# Shaping a nanobody against a PqqD family protein

The target is a PqqD family protein from Bacteroidota, or possibly one domain of it: MRILQNCKLRDIAGEKMLIVKSNGKLDFTKVVLMNSSAQLLYNELKDKSFTSADAAALLVNSYGIDAADAVRDSSNWLESMTKAGLITE

The starting binder is a 113-residue nanobody: EVQLVESGGGVVQPGGSLRLSCVASRITVSNYHMAWYRQTPGNQRDWLATILSDGSTLYADSVKGRFTVSRDNAKNTVYLQMNSLRPEDTALYYCRDLTRDYWGQGTLVTVSS

A model of the two together, with the target as the first chain:
Amino acid sequence: MRILQNCKLRDIAGEKMLIVKSNGKLDFTKVVLMNSSAQLLYNELKDKSFTSADAAALLVNSYGIDAADAVRDSSNWLESMTKAGLITE
Amino acid sequence: EVQLVESGGGVVQPGGSLRLSCVASRITVSNYHMAWYRQTPGNQRDWLATILSDGSTLYADSVKGRFTVSRDNAKNTVYLQMNSLRPEDTALYYCRDLTRDYWGQGTLVTVSS
Repeated sequence: MRILQNCKLRDIAGEKMLIVKSNGKLDFTKVVLMNSSAQLLYNELKDKSFTSADAAALLVNSYGIDAADAVRDSSNWLESMTKAGLITE
Repeated sequence: EVQLVESGGGVVQPGGSLRLSCVASRITVSNYHMAWYRQTPGNQRDWLATILSDGSTLYADSVKGRFTVSRDNAKNTVYLQMNSLRPEDTALYYCRDLTRDYWGQGTLVTVSS
């Protein structure tokens, strides 16, 4: 899968979020909230073709967390990105 | 209730191979993230490998290149192919559903000369 970069990362009131572009303009009705883990995943994967395992591996390697937690967190983030229309299969 | 039943453990010489099976009931294994762990006496269970619902795989560095996780959806079974076995691979091996946190009972693998 790949991340579609028709979006902008913004800091709004201390919250990081990806705001989707529609017709070249920011659509504030389509946002993905970006905690520190999500920011790491986005920055590492946005220029790559990757799998669900690649996303989970990034969390294990960067934070030293249990593989089960990494799988859960990365899968939840990828679902949010997919619902926002930012993932191509 | 979900049950995970491991099998295929046994005694094997160093350098040998085994294939472990994990048969699931009441879940479809391809819809969930499935993993293999192992445990030696006095230690925590160590993660070895995961097969995610999309079919992608993830391995611990200690087993990468020697172990392969796979599944057979028709048999609702997850496999762990273990090659180039070493005495330090001697352990009780567990199947786990990572999504819903179910464990099997374990199957014993002994690697000895």

The site is a mostly helical patch of small side chains. The binder's CDR2 loop lies against target Thr51, Ser52, Ala53 and Ala57. Target Val71 meets all three binding loops, with Ala67, Ala68 and Ser75 nearby.

Every structure and binding effect here is a prediction from computation, not a measurement. Numbering runs sequentially along each chain, without an antibody scheme. Each round edits the binder's parent sequence, the best design so far.

## CDR2 and its neighbors

What do p.Ser56Thr and p.Arg96His do together? They are expected to hurt badly. In the parent sequence, Ser56 rests against target Thr51 and hydrogen-bonds to the Ala53 backbone, while CDR3's Arg96 grazes target Asp66 and Ala68. The variant cannot be placed reliably. Threonine's extra methyl may crowd the hydrogen bond, but either edit could be responsible.

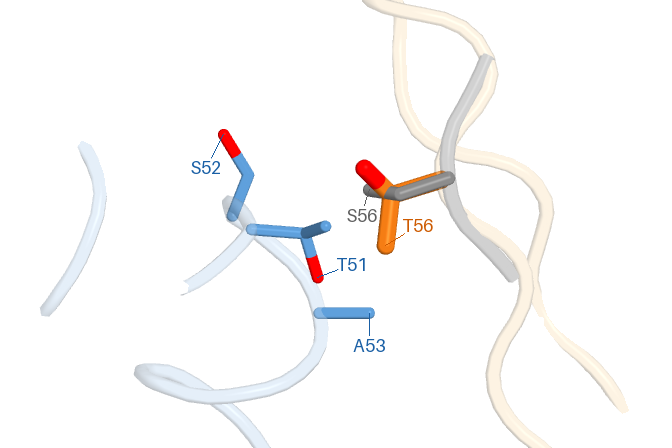
The p.Ser56Thr edit overlaid on the parent's pose near target Thr51, Ser52 and Ala53, with the old side chain gray, the new one orange and target residues blue. Only one of the repeated predictions is pictured each time, with dashes for its possible hydrogen bonds; a bond that most other predictions lack is treated as absent in the text.

How does p.Leu52Lys fare? The predicted effect is strongly negative. Leu52 nestles against target Ser52, Ala53 and Val71, and with lysine no dependable complex emerges. Burying a charge on this largely nonpolar surface is probably costly.

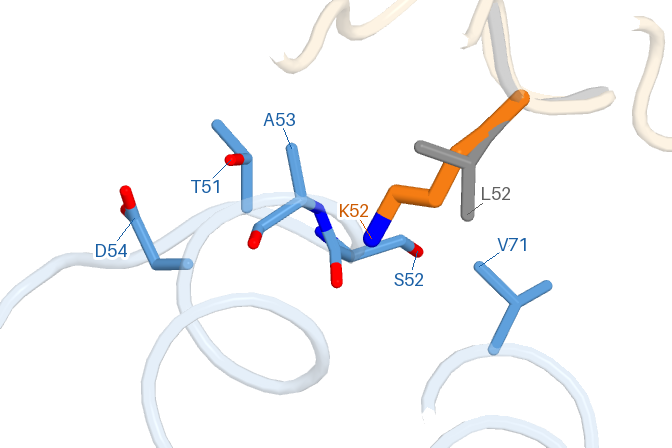
The p.Leu52Lys edit on the parent's pose, beside target Ser52, Ala53 and Val71.

What about p.Leu52Val, p.Asp54Pro and p.Leu58Gln? This is expected to be a much weaker binder, with no settled position. Asp54 hydrogen-bonds to both the side chain and backbone of target Ser52, which proline's ring cannot reproduce. Valine also shortens position 52, and glutamine puts a polar group where Leu58 covers target Ala57.

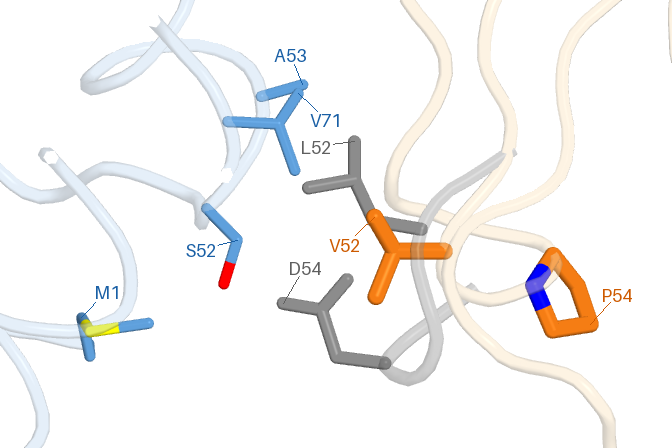
The p.Leu52Val and p.Asp54Pro edits on the parent's pose, near target Ser52, Ala53 and Val71.

Where do p.His33Phe, p.Leu58Met and p.Leu98Gln lead? The predicted effect is large and negative, leaving the binding geometry uncertain. CDR1's His33 touches target Val71 and hydrogen-bonds to Ser75, a bond phenylalanine cannot make. However, Leu58 on target Ala57 and CDR3's Leu98 on target Ala68 and Val71 change too, so the cause stays open.

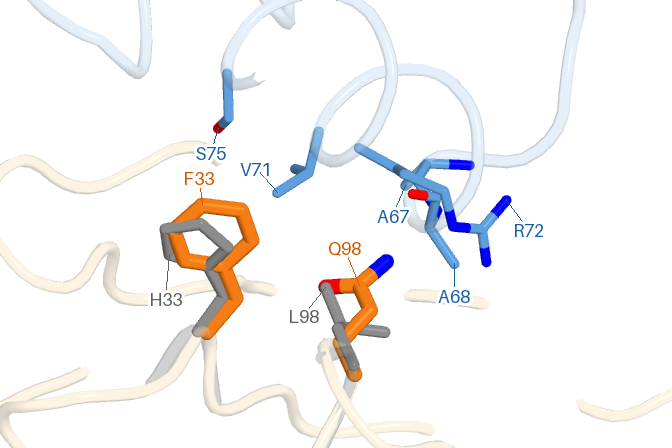
The p.His33Phe and p.Leu98Gln edits on the parent's pose, near target Ala68, Val71 and Ser75.

## The CDR1 edge

Does p.Ser30Gly matter? Predicted binding is essentially unchanged, and the parent sequence stays. Neither serine nor glycine makes lasting contact with the target, which may be why losing the side chain costs little.

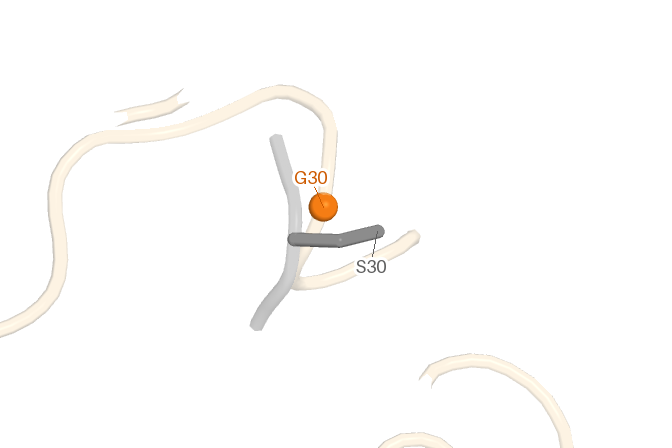
The p.Ser30Gly edit, with no target residue close enough to draw.

## CDR2 around target Ser52 and Ala53

What follows from p.Leu52Ala, p.Ser56Tyr and p.Leu58His? The trio is expected to hurt severely, and yields no trustworthy arrangement. Alanine gives up most of the side chain that reaches target Val71, while rings replace the residues beside target Ala53 and Ala57. A gap, crowding or both could explain it.

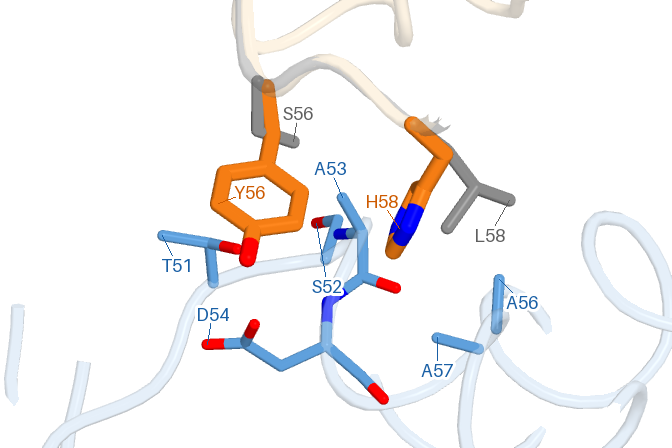
The p.Leu58His and p.Ser56Tyr edits on the parent's pose, near target Thr51, Ala53 and Ala57.

How do p.Leu52Ile, p.Asp54Leu and p.Leu58Tyr compare? A far weaker binder is expected, with its placement unresolved. Leucine is about aspartate's size but cannot hydrogen-bond to target Ser52. Altered branching at 52 and added bulk against target Ala57 may also contribute.

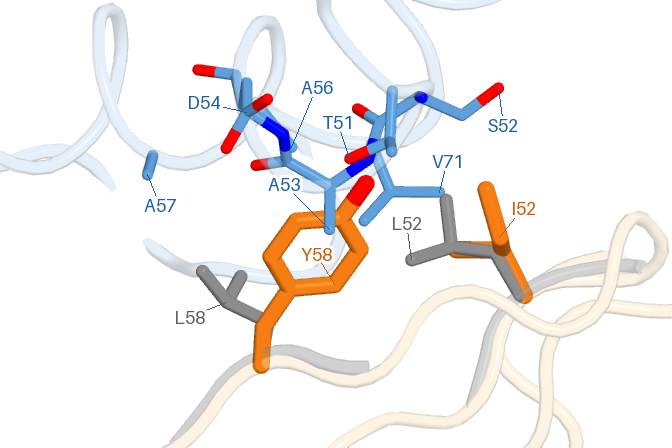
The p.Leu58Tyr and p.Leu52Ile edits on the parent's pose, near target Ala53, Ala57 and Val71.

What happens with p.Asp54Gln and p.Ser56Phe? The predicted effect is sharply negative, and no convincing complex forms. Both original residues hydrogen-bond to the target backbone, at Ser52 and Ala53. Glutamine is longer and phenylalanine has no hydroxyl, so that close polar fit is plausibly lost.

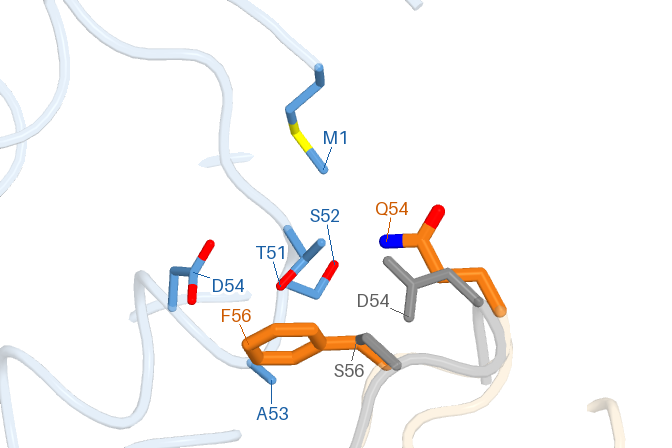
The p.Asp54Gln and p.Ser56Phe edits on the parent's pose, near target Thr51, Ser52 and Ala53.

## Around target Ala68 and Val71

What does p.Thr50Lys do? It is expected to hurt greatly. Thr50, in CDR2, only brushes target Val71, yet the lysine variant finds no reliable fit. A lightly touching position may still lack room for a long, charged side chain.

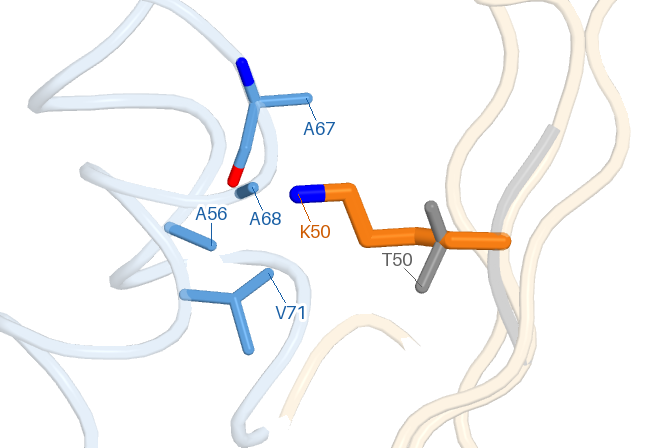
The p.Thr50Lys edit on the parent's pose, near target Ala56, Ala67 and Val71.

How does CDR3 take p.Leu98Gln with p.Arg100Asp? The pair is expected to help, and both edits enter the parent sequence. Gln98 keeps leucine's contact with target Ala68 but loses Val71, and position 100 has no stable contact before or after. The contacts do not explain the gain. The loop's shift toward negative charge might matter, though neither edit is tested alone.

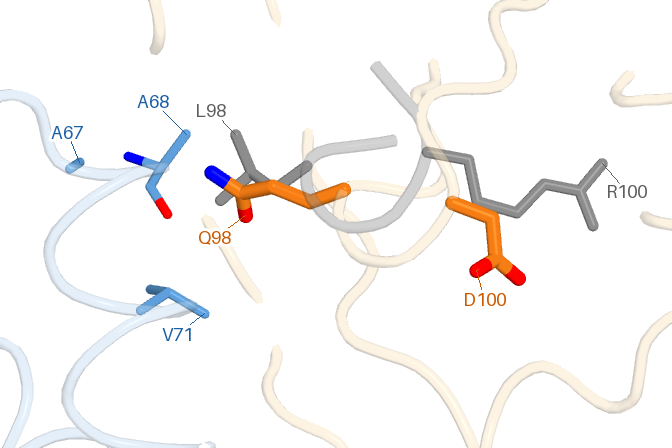
The p.Leu98Gln and p.Arg100Asp edits near target Ala67, Ala68 and Val71.

What comes of p.Tyr32Asn and p.Gln98Asp? The predicted effect is about neutral, and neither is kept. CDR1's position 32 stays clear of the target, while Asp98 only skims target Ala68, where glutamine sits snugly. That contact may be dispensable, or the edits may offset each other.

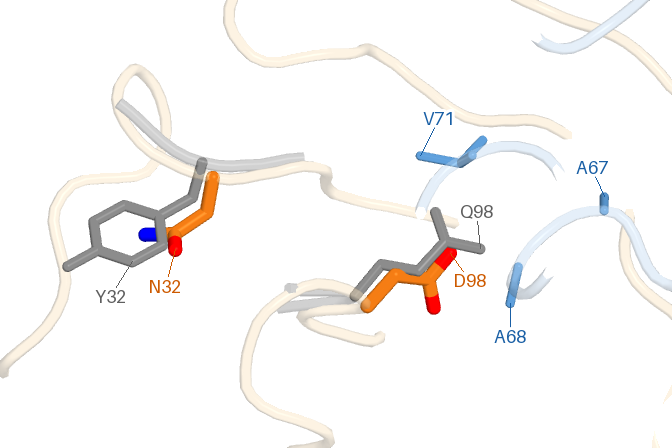
The p.Gln98Asp and p.Tyr32Asn edits, shown with target Ala67, Ala68 and Val71.

## Across CDR2 and CDR3

Does p.Ser53Thr make a difference? The predicted effect is positive, so Thr53 joins the parent sequence. Neither residue holds a persistent target contact. Branched threonine might steady CDR2 between the contacting residues 52 and 54, but that is conjecture.

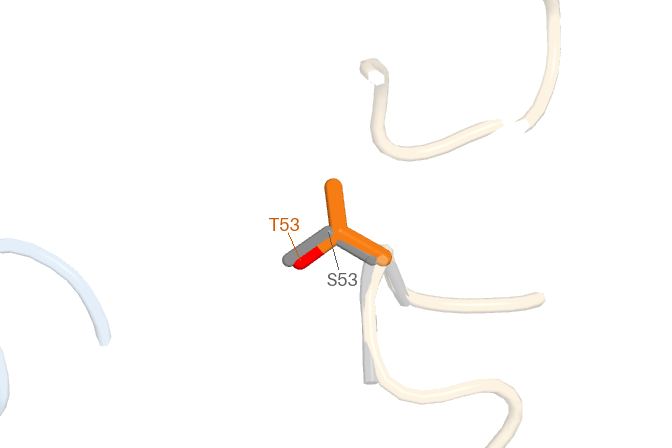
The p.Ser53Thr edit, with no target residue near enough to show.

What is the effect of p.Tyr32Asn, p.Leu52Phe and p.Thr57Ile? This is expected to be a stronger binder, and all three carry forward. Phe52 keeps leucine's partners, target Ser52, Ala53 and Val71, and adds Ala56. Asn32 remains off the interface, and Ile57, like threonine, just grazes target Ala53.

Nearby, binder Thr50 settles onto target Val71, His33 lets go of it, and Gln98 moves to it from Ala68. A broad ring covering small side chains is an appealing explanation, but the credit belongs to the set.

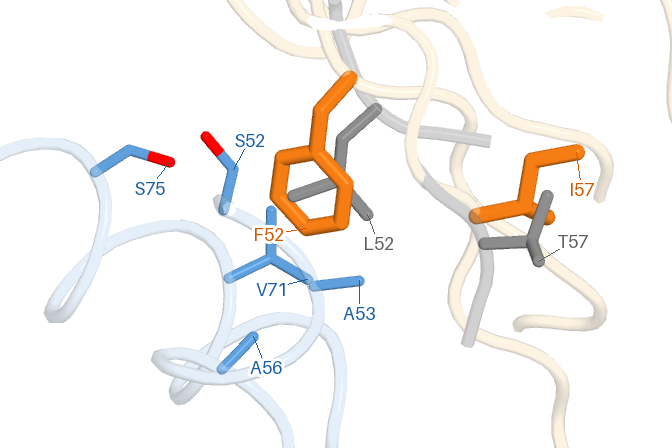
The p.Leu52Phe and p.Thr57Ile edits near target Ser52, Ala53, Ala56 and Val71.

How do p.Leu58Val and p.Gln98Leu play out? They are expected to hurt considerably, with no credible docked structure. Leu58 now spans target Ala56 and Ala57, which valine may be too short to do. Leucine at 98 is compatible with the starting complex, casting some suspicion on valine, but it also displaces Gln98 from target Val71.

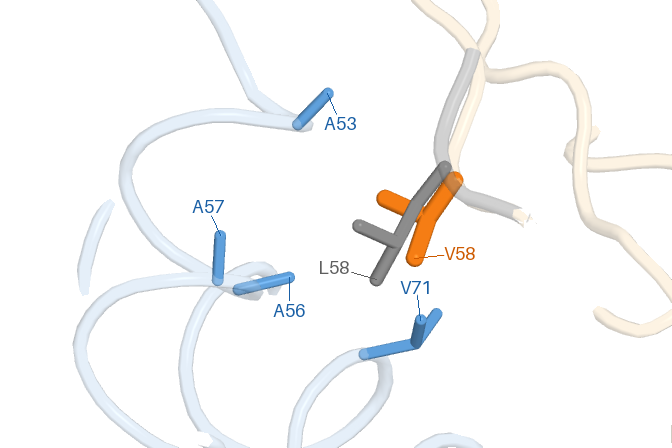
The p.Leu58Val edit near target Ala53, Ala56 and Ala57.

And p.Phe52Met, p.Ser56Leu and p.Leu58Trp? The predicted effect is heavily negative, and the binder's orientation becomes unclear. Flexible methionine replaces the ring over target Ala56 and Val71, leucine removes the hydroxyl beside Ala53, and tryptophan adds bulk at Ala57. Any of these could disturb the fit.

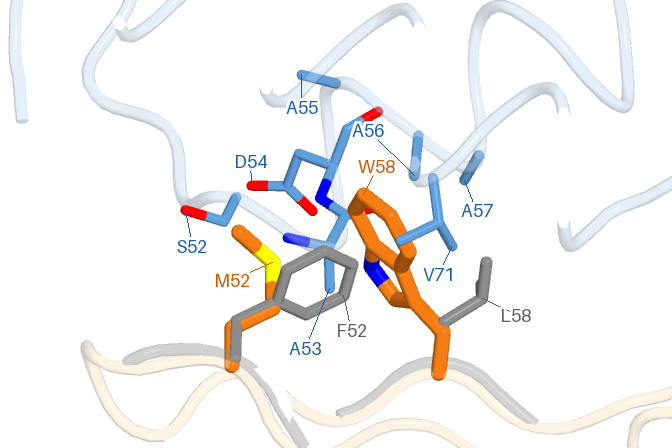
The p.Leu58Trp and p.Phe52Met edits on the parent's pose, near target Ala53, Ala56, Ala57 and Val71.

What does p.Gln98Asn change? A weaker binder is expected, so glutamine stays. Gln98 leans on target Val71, which asparagine, one carbon shorter, scarcely reaches. Reach may matter in this arrangement, although the similarly short aspartate is tolerated in an earlier parent, alongside another edit.

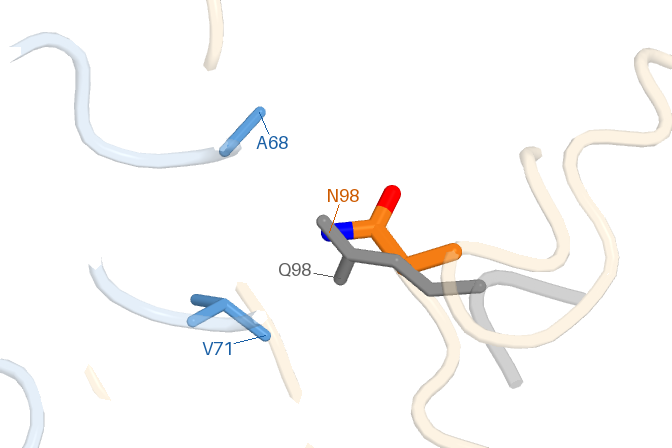
The p.Gln98Asn edit near target Ala68 and Val71.

## The whole interface

The best design carries p.Tyr32Asn, p.Leu52Phe, p.Ser53Thr, p.Thr57Ile, p.Leu98Gln and p.Arg100Asp. It is expected to be a much stronger binder than the start, with moderate confidence in the modelled interface.

Its sequence is: EVQLVESGGGVVQPGGSLRLSCVASRITVSNNHMAWYRQTPGNQRDWLATIFTDGSILYADSVKGRFTVSRDNAKNTVYLQMNSLRPEDTALYYCRDQTDDYWGQGTLVTVSS

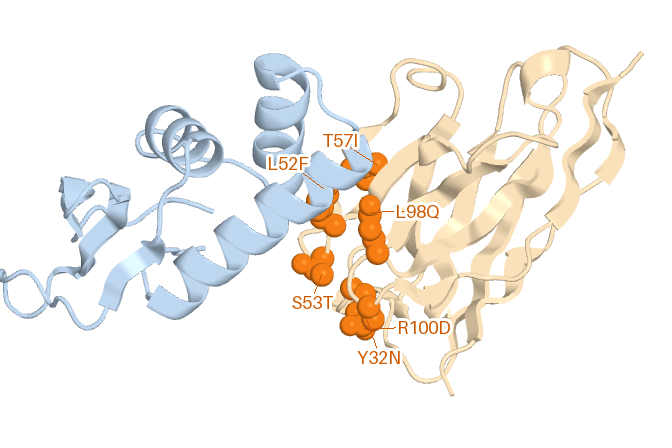
The final complex, with the target pale blue, the binder pale orange and side chains that differ from the start as orange spheres.

The predictions favor nonpolar cover for the target's alanines and valine: binder Phe52 over Ala53, Ala56 and Val71, Leu58 over Ala56 and Ala57, and framework Trp47, never edited, on Ala67. Compact Thr50 and the longer, polar Gln98 complete the packing around target Val71.

They also favor keeping the polar partners: binder Asp54 for target Ser52, small Ser56 for the Ala53 backbone, and His33 for Ser75. Every variant altering binder position 33, 54, 56 or 58 is predicted to be much weaker, though always with other edits present. Single edits argue most directly against lysine at 50 or 52 and asparagine at 98, and in favor of threonine at 53, even without a steady target contact.